The target was the UPF0102 protein E8A74_23605 from Polyangiaceae.

Target sequence: MKRAATRTPVTRPPRPPPASPEVSPSADVRVISPRDARHRAGARAEDAAADHFVRAGCTILGRNVRVGRAEIDLLVRDGVVIVVVEVRTRGPRSYQRALDSIDARKRARLRAAGQRLWTAKFARDERIERMRFDAVAVAFTPEGEPLVEHIKAAF

Starting minibinder sequence: MFSKWKRLLRKYSKVIGGEQAFKINNEIMDAIEEARANGDSKNLDALGKRTLKERLREVGYSDLADQ

The two are predicted to dock like this:
Amino acid sequence: MKRAATRTPVTRPPRPPPASPEVSPSADVRVISPRDARHRAGARAEDAAADHFVRAGCTILGRNVRVGRAEIDLLVRDGVVIVVVEVRTRGPRSYQRALDSIDARKRARLRAAGQRLWTAKFARDERIERMRFDAVAVAFTPEGEPLVEHIKAAF
Amino acid sequence: MFSKWKRLLRKYSKVIGGEQAFKINNEIMDAIEEARANGDSKNLDALGKRTLKERLREVGYSDLADQ
């Protein structure tokens, strides 16, 4: 999927189309700050994880779902199962398995969030049998291709 | 259409609390999924009810289990 407007070249484009670098879809070329680059890396990882579930035939129910003090990265429906997904991004020089990166406190918060959603919403849904908690780690090759490690029922 | 063990568990969730109900639901589904994987799809609601009673007794709600 190509991204609109925000995918203009980092350097100013060769300005054959616009005069004073004004264009209808985009006002100007922007340099990405280090903070924005980290946010894009996280968003790319979540996109890759979401694509992984969609390719497996699942439905994305929500992203960055707040439940109390916890935030669920992806909430997914896999047939009759509601899946709470924690997504982790690995840097190109670091090795860390998806399961190794989720500490006990994070796991407890996500399980409590899942239980709250279950009680409030899914326990009464006749299409849904249970909930599951998965971990996904995403790394990127030097060419930018996502490498997805998915551990079902990780916690 | 809704399994009878699920209706019972939802009813009992008001007494045993949402955390226990969530855990018991997953335990029952573990049993049901094991039965399905072994090719046994007969009487899954009965398996669910039986497992529900066992778990209620284990967590201290024998009065509900015996209803």

Nothing here was measured experimentally; the structures and the effects on binding are all computational predictions.

The first mutant was Arg36→Ile, in the binder's second helix, where the arginine formed a salt bridge with target Glu129. The substitution was predicted to diminish binding sharply. No reliable bound arrangement emerged, so there were no new contacts to inspect, but the loss of the charge pair was the likely cause.

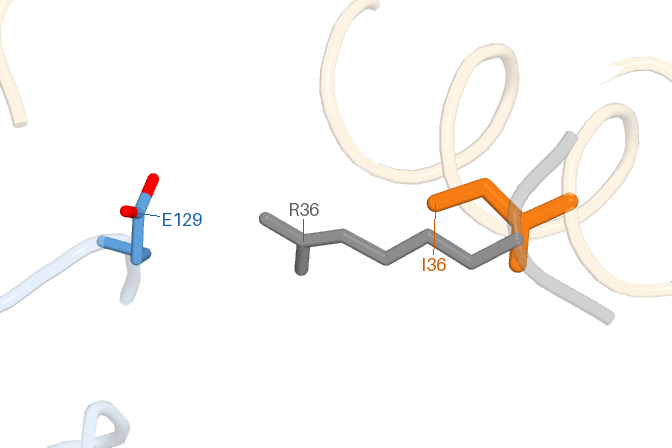
Arg36→Ile beside target Glu129, with the old side chain in gray, the new one in orange and target residues in blue. Only one of the repeated predictions is pictured each time, with dashes for its possible hydrogen bonds; the description keeps to bonds found in a majority of the models.

Phe2→Leu changed a residue in the binder's N-terminal loop that rested against target Glu126. Predicted binding was essentially unchanged, and the starting design remained the template. Leucine lay against Glu126 too, suggesting that this contact did not require an aromatic ring.

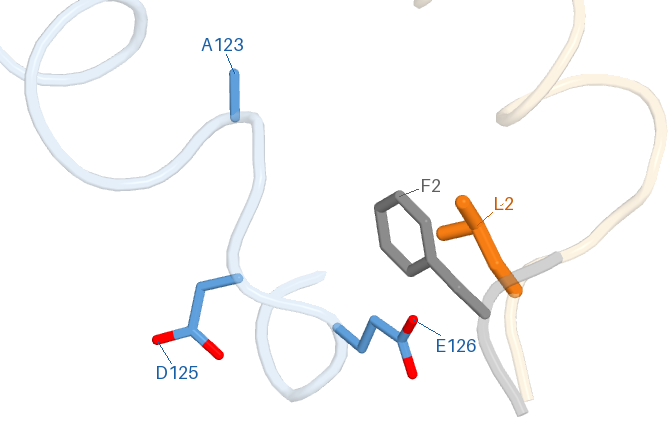
Phe2→Leu with target Ala123, Asp125 and Glu126.

In the second helix, Met29→Asn replaced a side chain that lay across target Glu129 and Arg130. Modelled binding was greatly diminished. Asparagine touched only Arg130, and was probably too short and polar to cover the aliphatic parts of both residues.

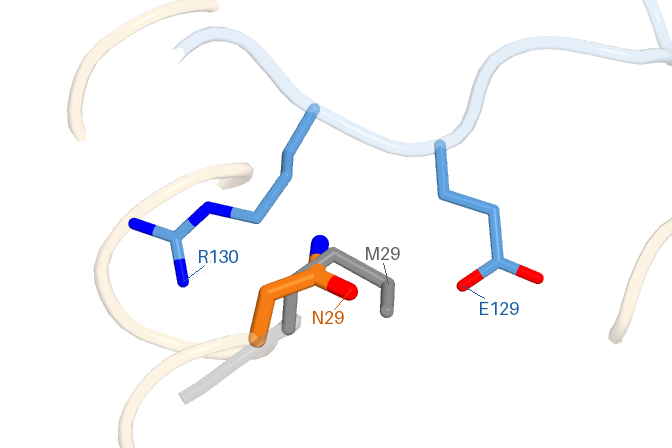
Met29→Asn next to target Glu129 and Arg130.

Phe2→Ala cut the ring that touched target Glu126 back to a methyl group. This made no appreciable difference to computed binding. Alanine had no persistent contact with the target, so the phenylalanine had apparently been contributing little.

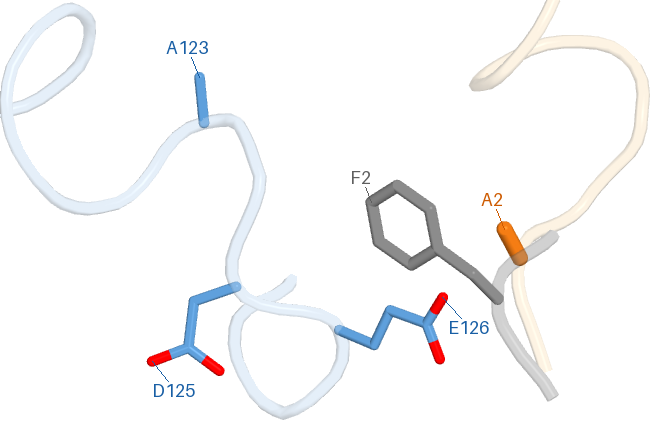
Phe2→Ala near target Ala123, Asp125 and Glu126.

Next came Asp30→Pro, at a second-helix position that made a salt bridge with target Arg130. It was predicted to diminish binding. Proline made no lasting contact, although binder Asn26 gained a hydrogen bond to the backbone of target Met131. That gain presumably could not offset the missing charge pair and the strain of a proline within a helix.

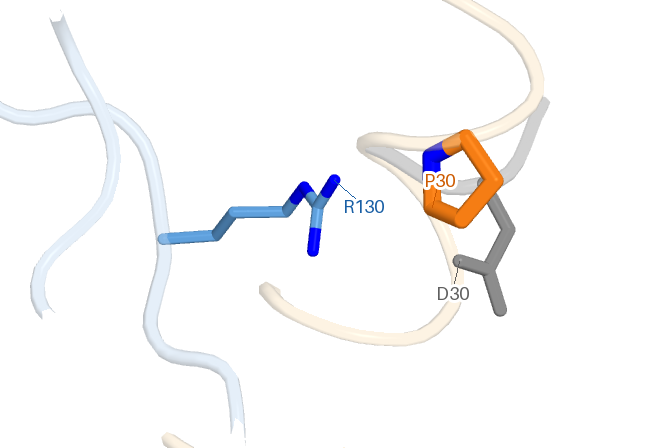
Asp30→Pro and target Arg130.

In the first helix, Arg10→Asp reversed the charge of a residue that leaned on target Arg124. The reversal was predicted to boost binding, and this mutant became the template. Aspartate kept the contact and added a salt bridge to Arg124, while binder Lys6 lost its hydrogen bond to the backbone of target Ile128. Turning two neighbouring positive charges into a complementary pair probably outweighed that loss.

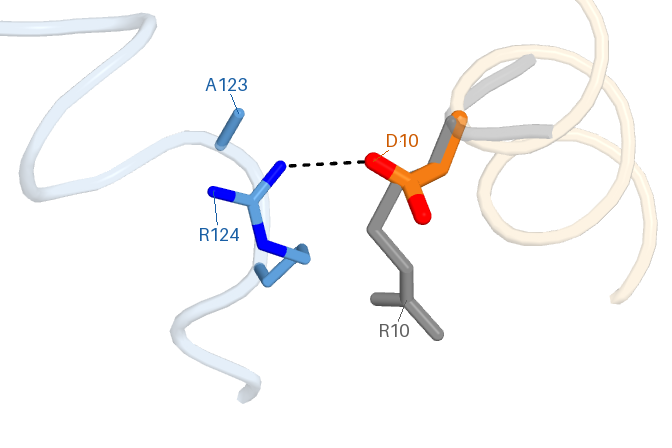
Arg10→Asp alongside target Ala123 and Arg124.

Glu33→Asn put a shorter, neutral side chain where the second helix had another salt bridge to target Arg130. Predicted binding fell far below that of the new template. The complex could not be modelled with confidence, but the result suggested that Arg130 needed this acidic partner as well as binder Asp30.

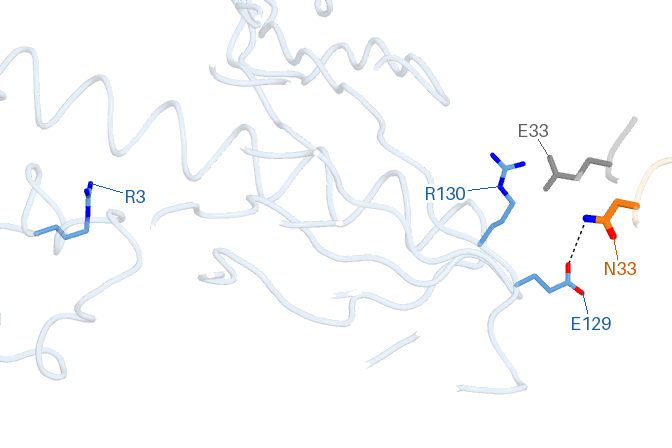
Glu33→Asn with target Arg3, Glu129 and Arg130.

Asn25→Glu altered a second-helix residue that sat against target Trp118 and hydrogen-bonded to the backbone of target Glu129. The calculations showed severely diminished binding, with no trustworthy placement of the binder. An amide can donate a hydrogen bond to a backbone carbonyl whereas a carboxylate cannot, and extra negative charge near Glu129 may have compounded the problem.

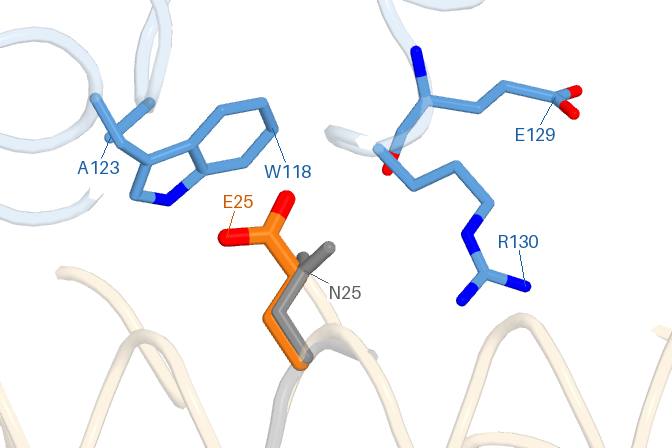
Asn25→Glu, with the mutant laid onto the template's pose, among target Trp118, Ala123, Glu129 and Arg130.

Phe2→Leu was then made on the template carrying Asp10, where the phenylalanine still touched target Glu126. This time it was predicted to boost binding, and it was carried forward. Leucine contacted target Arg124 as well as Glu126. Binder Asp10 may have held Arg124 within its reach, which would explain why the same substitution had been neutral before.

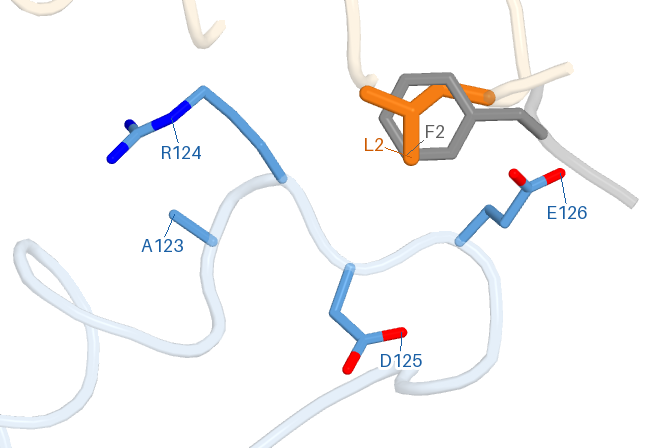
Phe2→Leu beside target Ala123, Arg124, Asp125 and Glu126.

Asn26→Gln added a methylene to a second-helix side chain that only grazed target Arg130 and Met131. The longer amide boosted predicted binding and joined Leu2 and Asp10 in the template. Glutamine nestled against Met131 and hydrogen-bonded to its backbone, probably because the extra length closed the gap.

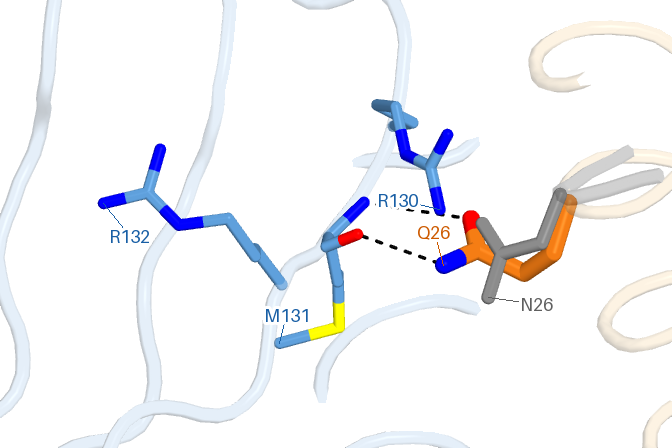
Asn26→Gln facing target Arg130, Met131 and Arg132.

Gln26→Trp exchanged that amide, with its backbone hydrogen bond to target Met131, for an indole. Binding was predicted to diminish steeply, and no dependable pose was found. The rigid ring was probably too bulky to fit against the target strand and reproduce the glutamine's bond.

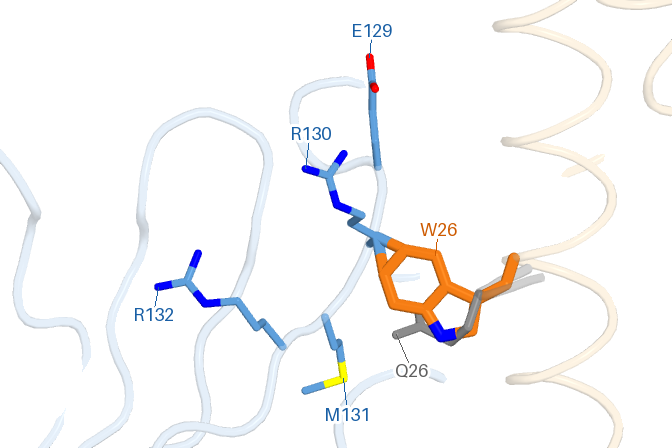
Gln26→Trp with target Glu129, Arg130, Met131 and Arg132.

Met29→Gln placed a polar side chain of similar length where methionine covered target Glu129 and Arg130. The result was a large drop in computed binding. Glutamine retained both contacts and even added a hydrogen bond to the Glu129 backbone, so the contacts alone did not explain it. One possibility was the cost of stripping water from an amide at a site suited to a nonpolar group.

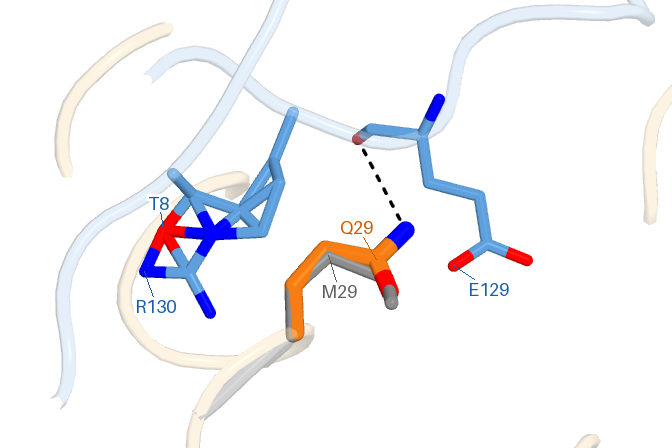
Met29→Gln, with the template laid onto the mutant's pose, near target Thr8, Glu129 and Arg130.

Back in the N-terminal loop, Leu2→His replaced the residue spanning target Arg124 and Glu126. Histidine was predicted to diminish binding. It touched and hydrogen-bonded to Glu126 but gave up Arg124, and binder Lys6 lost its bond to the backbone of target Ile128, which had reappeared in the template. The new polar contact seemed to be worth less than those it displaced.

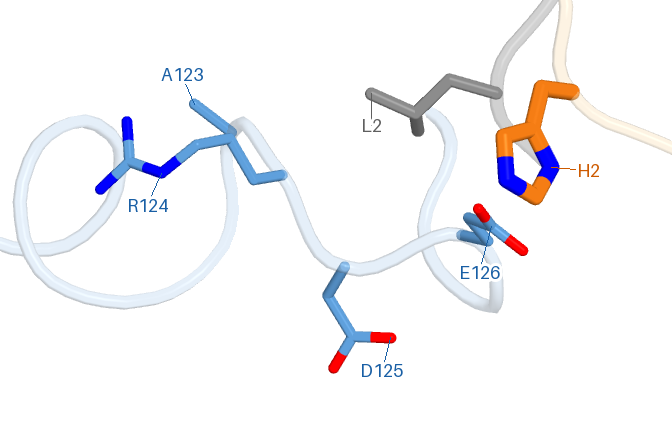
Leu2→His next to target Ala123, Arg124, Asp125 and Glu126.

Met29→Asp introduced a short acid in place of the methionine lying on target Glu129 and Arg130. Modelled binding diminished drastically, and the binder could not be placed reliably. Any attraction to Arg130 was probably outweighed by lost nonpolar packing and repulsion from Glu129.

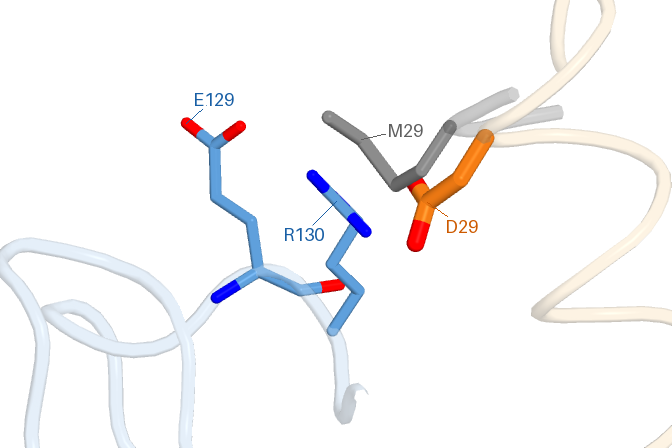
Met29→Asp beside target Glu129 and Arg130.

Near the start of the second helix, Gly18→Pro changed a residue that just brushed target Gln115 and Thr119. Predicted binding held steady, and the template kept its glycine. Proline settled against Thr119, apparently to little effect. It was probably tolerated because the first turn of a helix does not need the backbone NH that proline lacks.

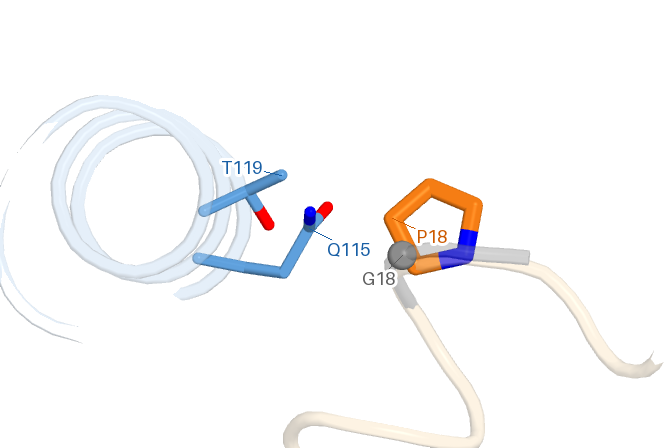
Gly18→Pro with target Gln115 and Thr119.

Glu33→Asp shortened one of the acids paired with target Arg130. The substitution was computed to leave binding about the same and was not adopted. Aspartate preserved the salt bridge, though it sat close to the like charge of target Glu129. Set beside the asparagine mutant, this suggested that charge mattered more than length here.

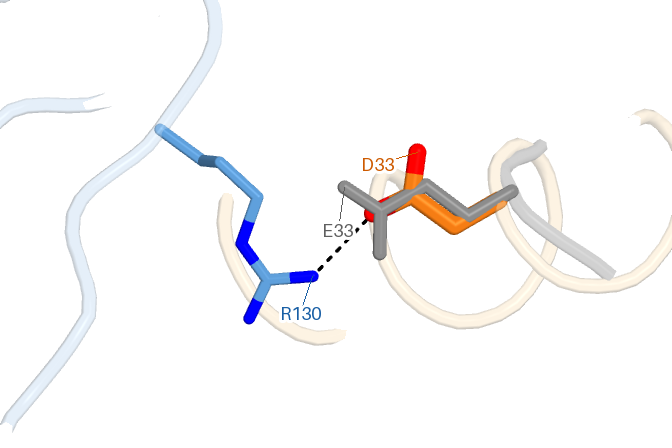
Glu33→Asp and target Arg130.

Met29→Ala left only a methyl group where methionine spanned target Glu129 and Arg130. It was predicted to diminish binding greatly. Alanine reached Arg130 alone. Since glutamine had offered length and alanine nonpolar character, the position appeared to need both together.

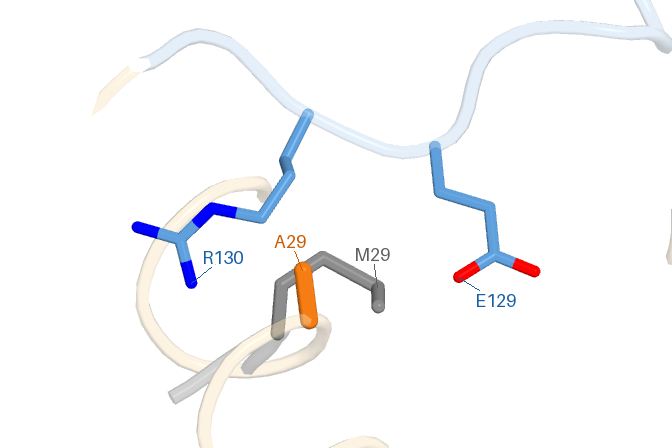
Met29→Ala near target Glu129 and Arg130.

Asp30→Pro was repeated on the template with Leu2, Asp10 and Gln26, in which Asp30 still paired with target Arg130. Once again, predicted binding diminished. Proline had no stable contact, and binder Lys6 lost both its hydrogen bond to the target Ile128 backbone and its packing against target Glu129. The missing salt bridge and a distorted helix were both plausible causes, and proline alone could not distinguish them.

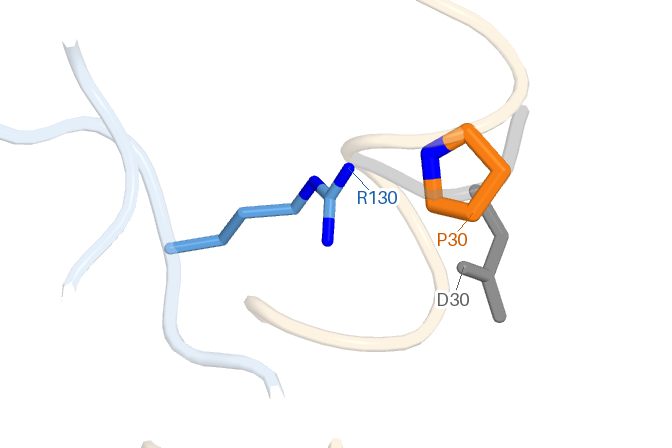
Asp30→Pro beside target Arg130.

The best design overall therefore carried Phe2→Leu, Arg10→Asp and Asn26→Gln. Together they were predicted to boost binding greatly over the starting design, and the interface was modelled with confidence.

Final minibinder sequence: MLSKWKRLLDKYSKVIGGEQAFKINQEIMDAIEEARANGDSKNLDALGKRTLKERLREVGYSDLADQ

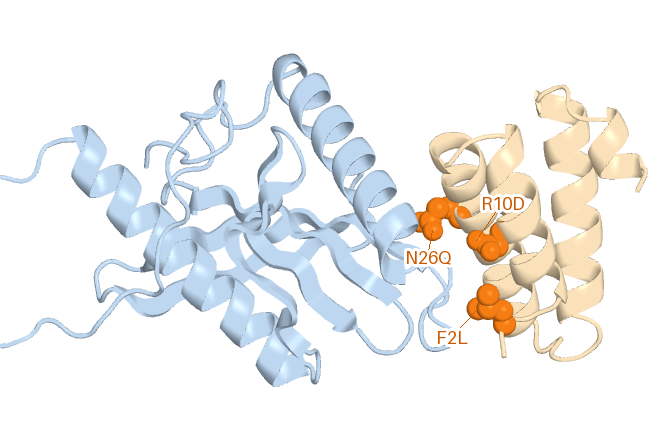
The whole final complex, with the target in pale blue, the binder in pale orange and the side chains that differ from the start as orange spheres.

Taken together, the predictions favored a binder whose second helix lay along target Glu129 to Met131 and matched the charges there, with Arg36 opposite target Glu129 and acids at positions 30 and 33 opposite target Arg130. They favored a long, nonpolar methionine at binder position 29, and the amides Asn25 and Gln26 for hydrogen bonds to the target backbone. Binder Phe22 lay against target Gln115, Trp118, Met131 and Phe133, although no mutant tested its contribution. At the target loop bearing Arg124 and Glu126, the preferred binder residues were an aspartate at position 10 and, once that was present, a leucine at position 2.

The predictions disfavored removing the charges at binder positions 33 and 36, and placing a short or polar residue at 29, glutamate at 25, tryptophan at 26 or histidine at 2. Proline was tolerated at position 18, near the start of the helix, but was best avoided at position 30.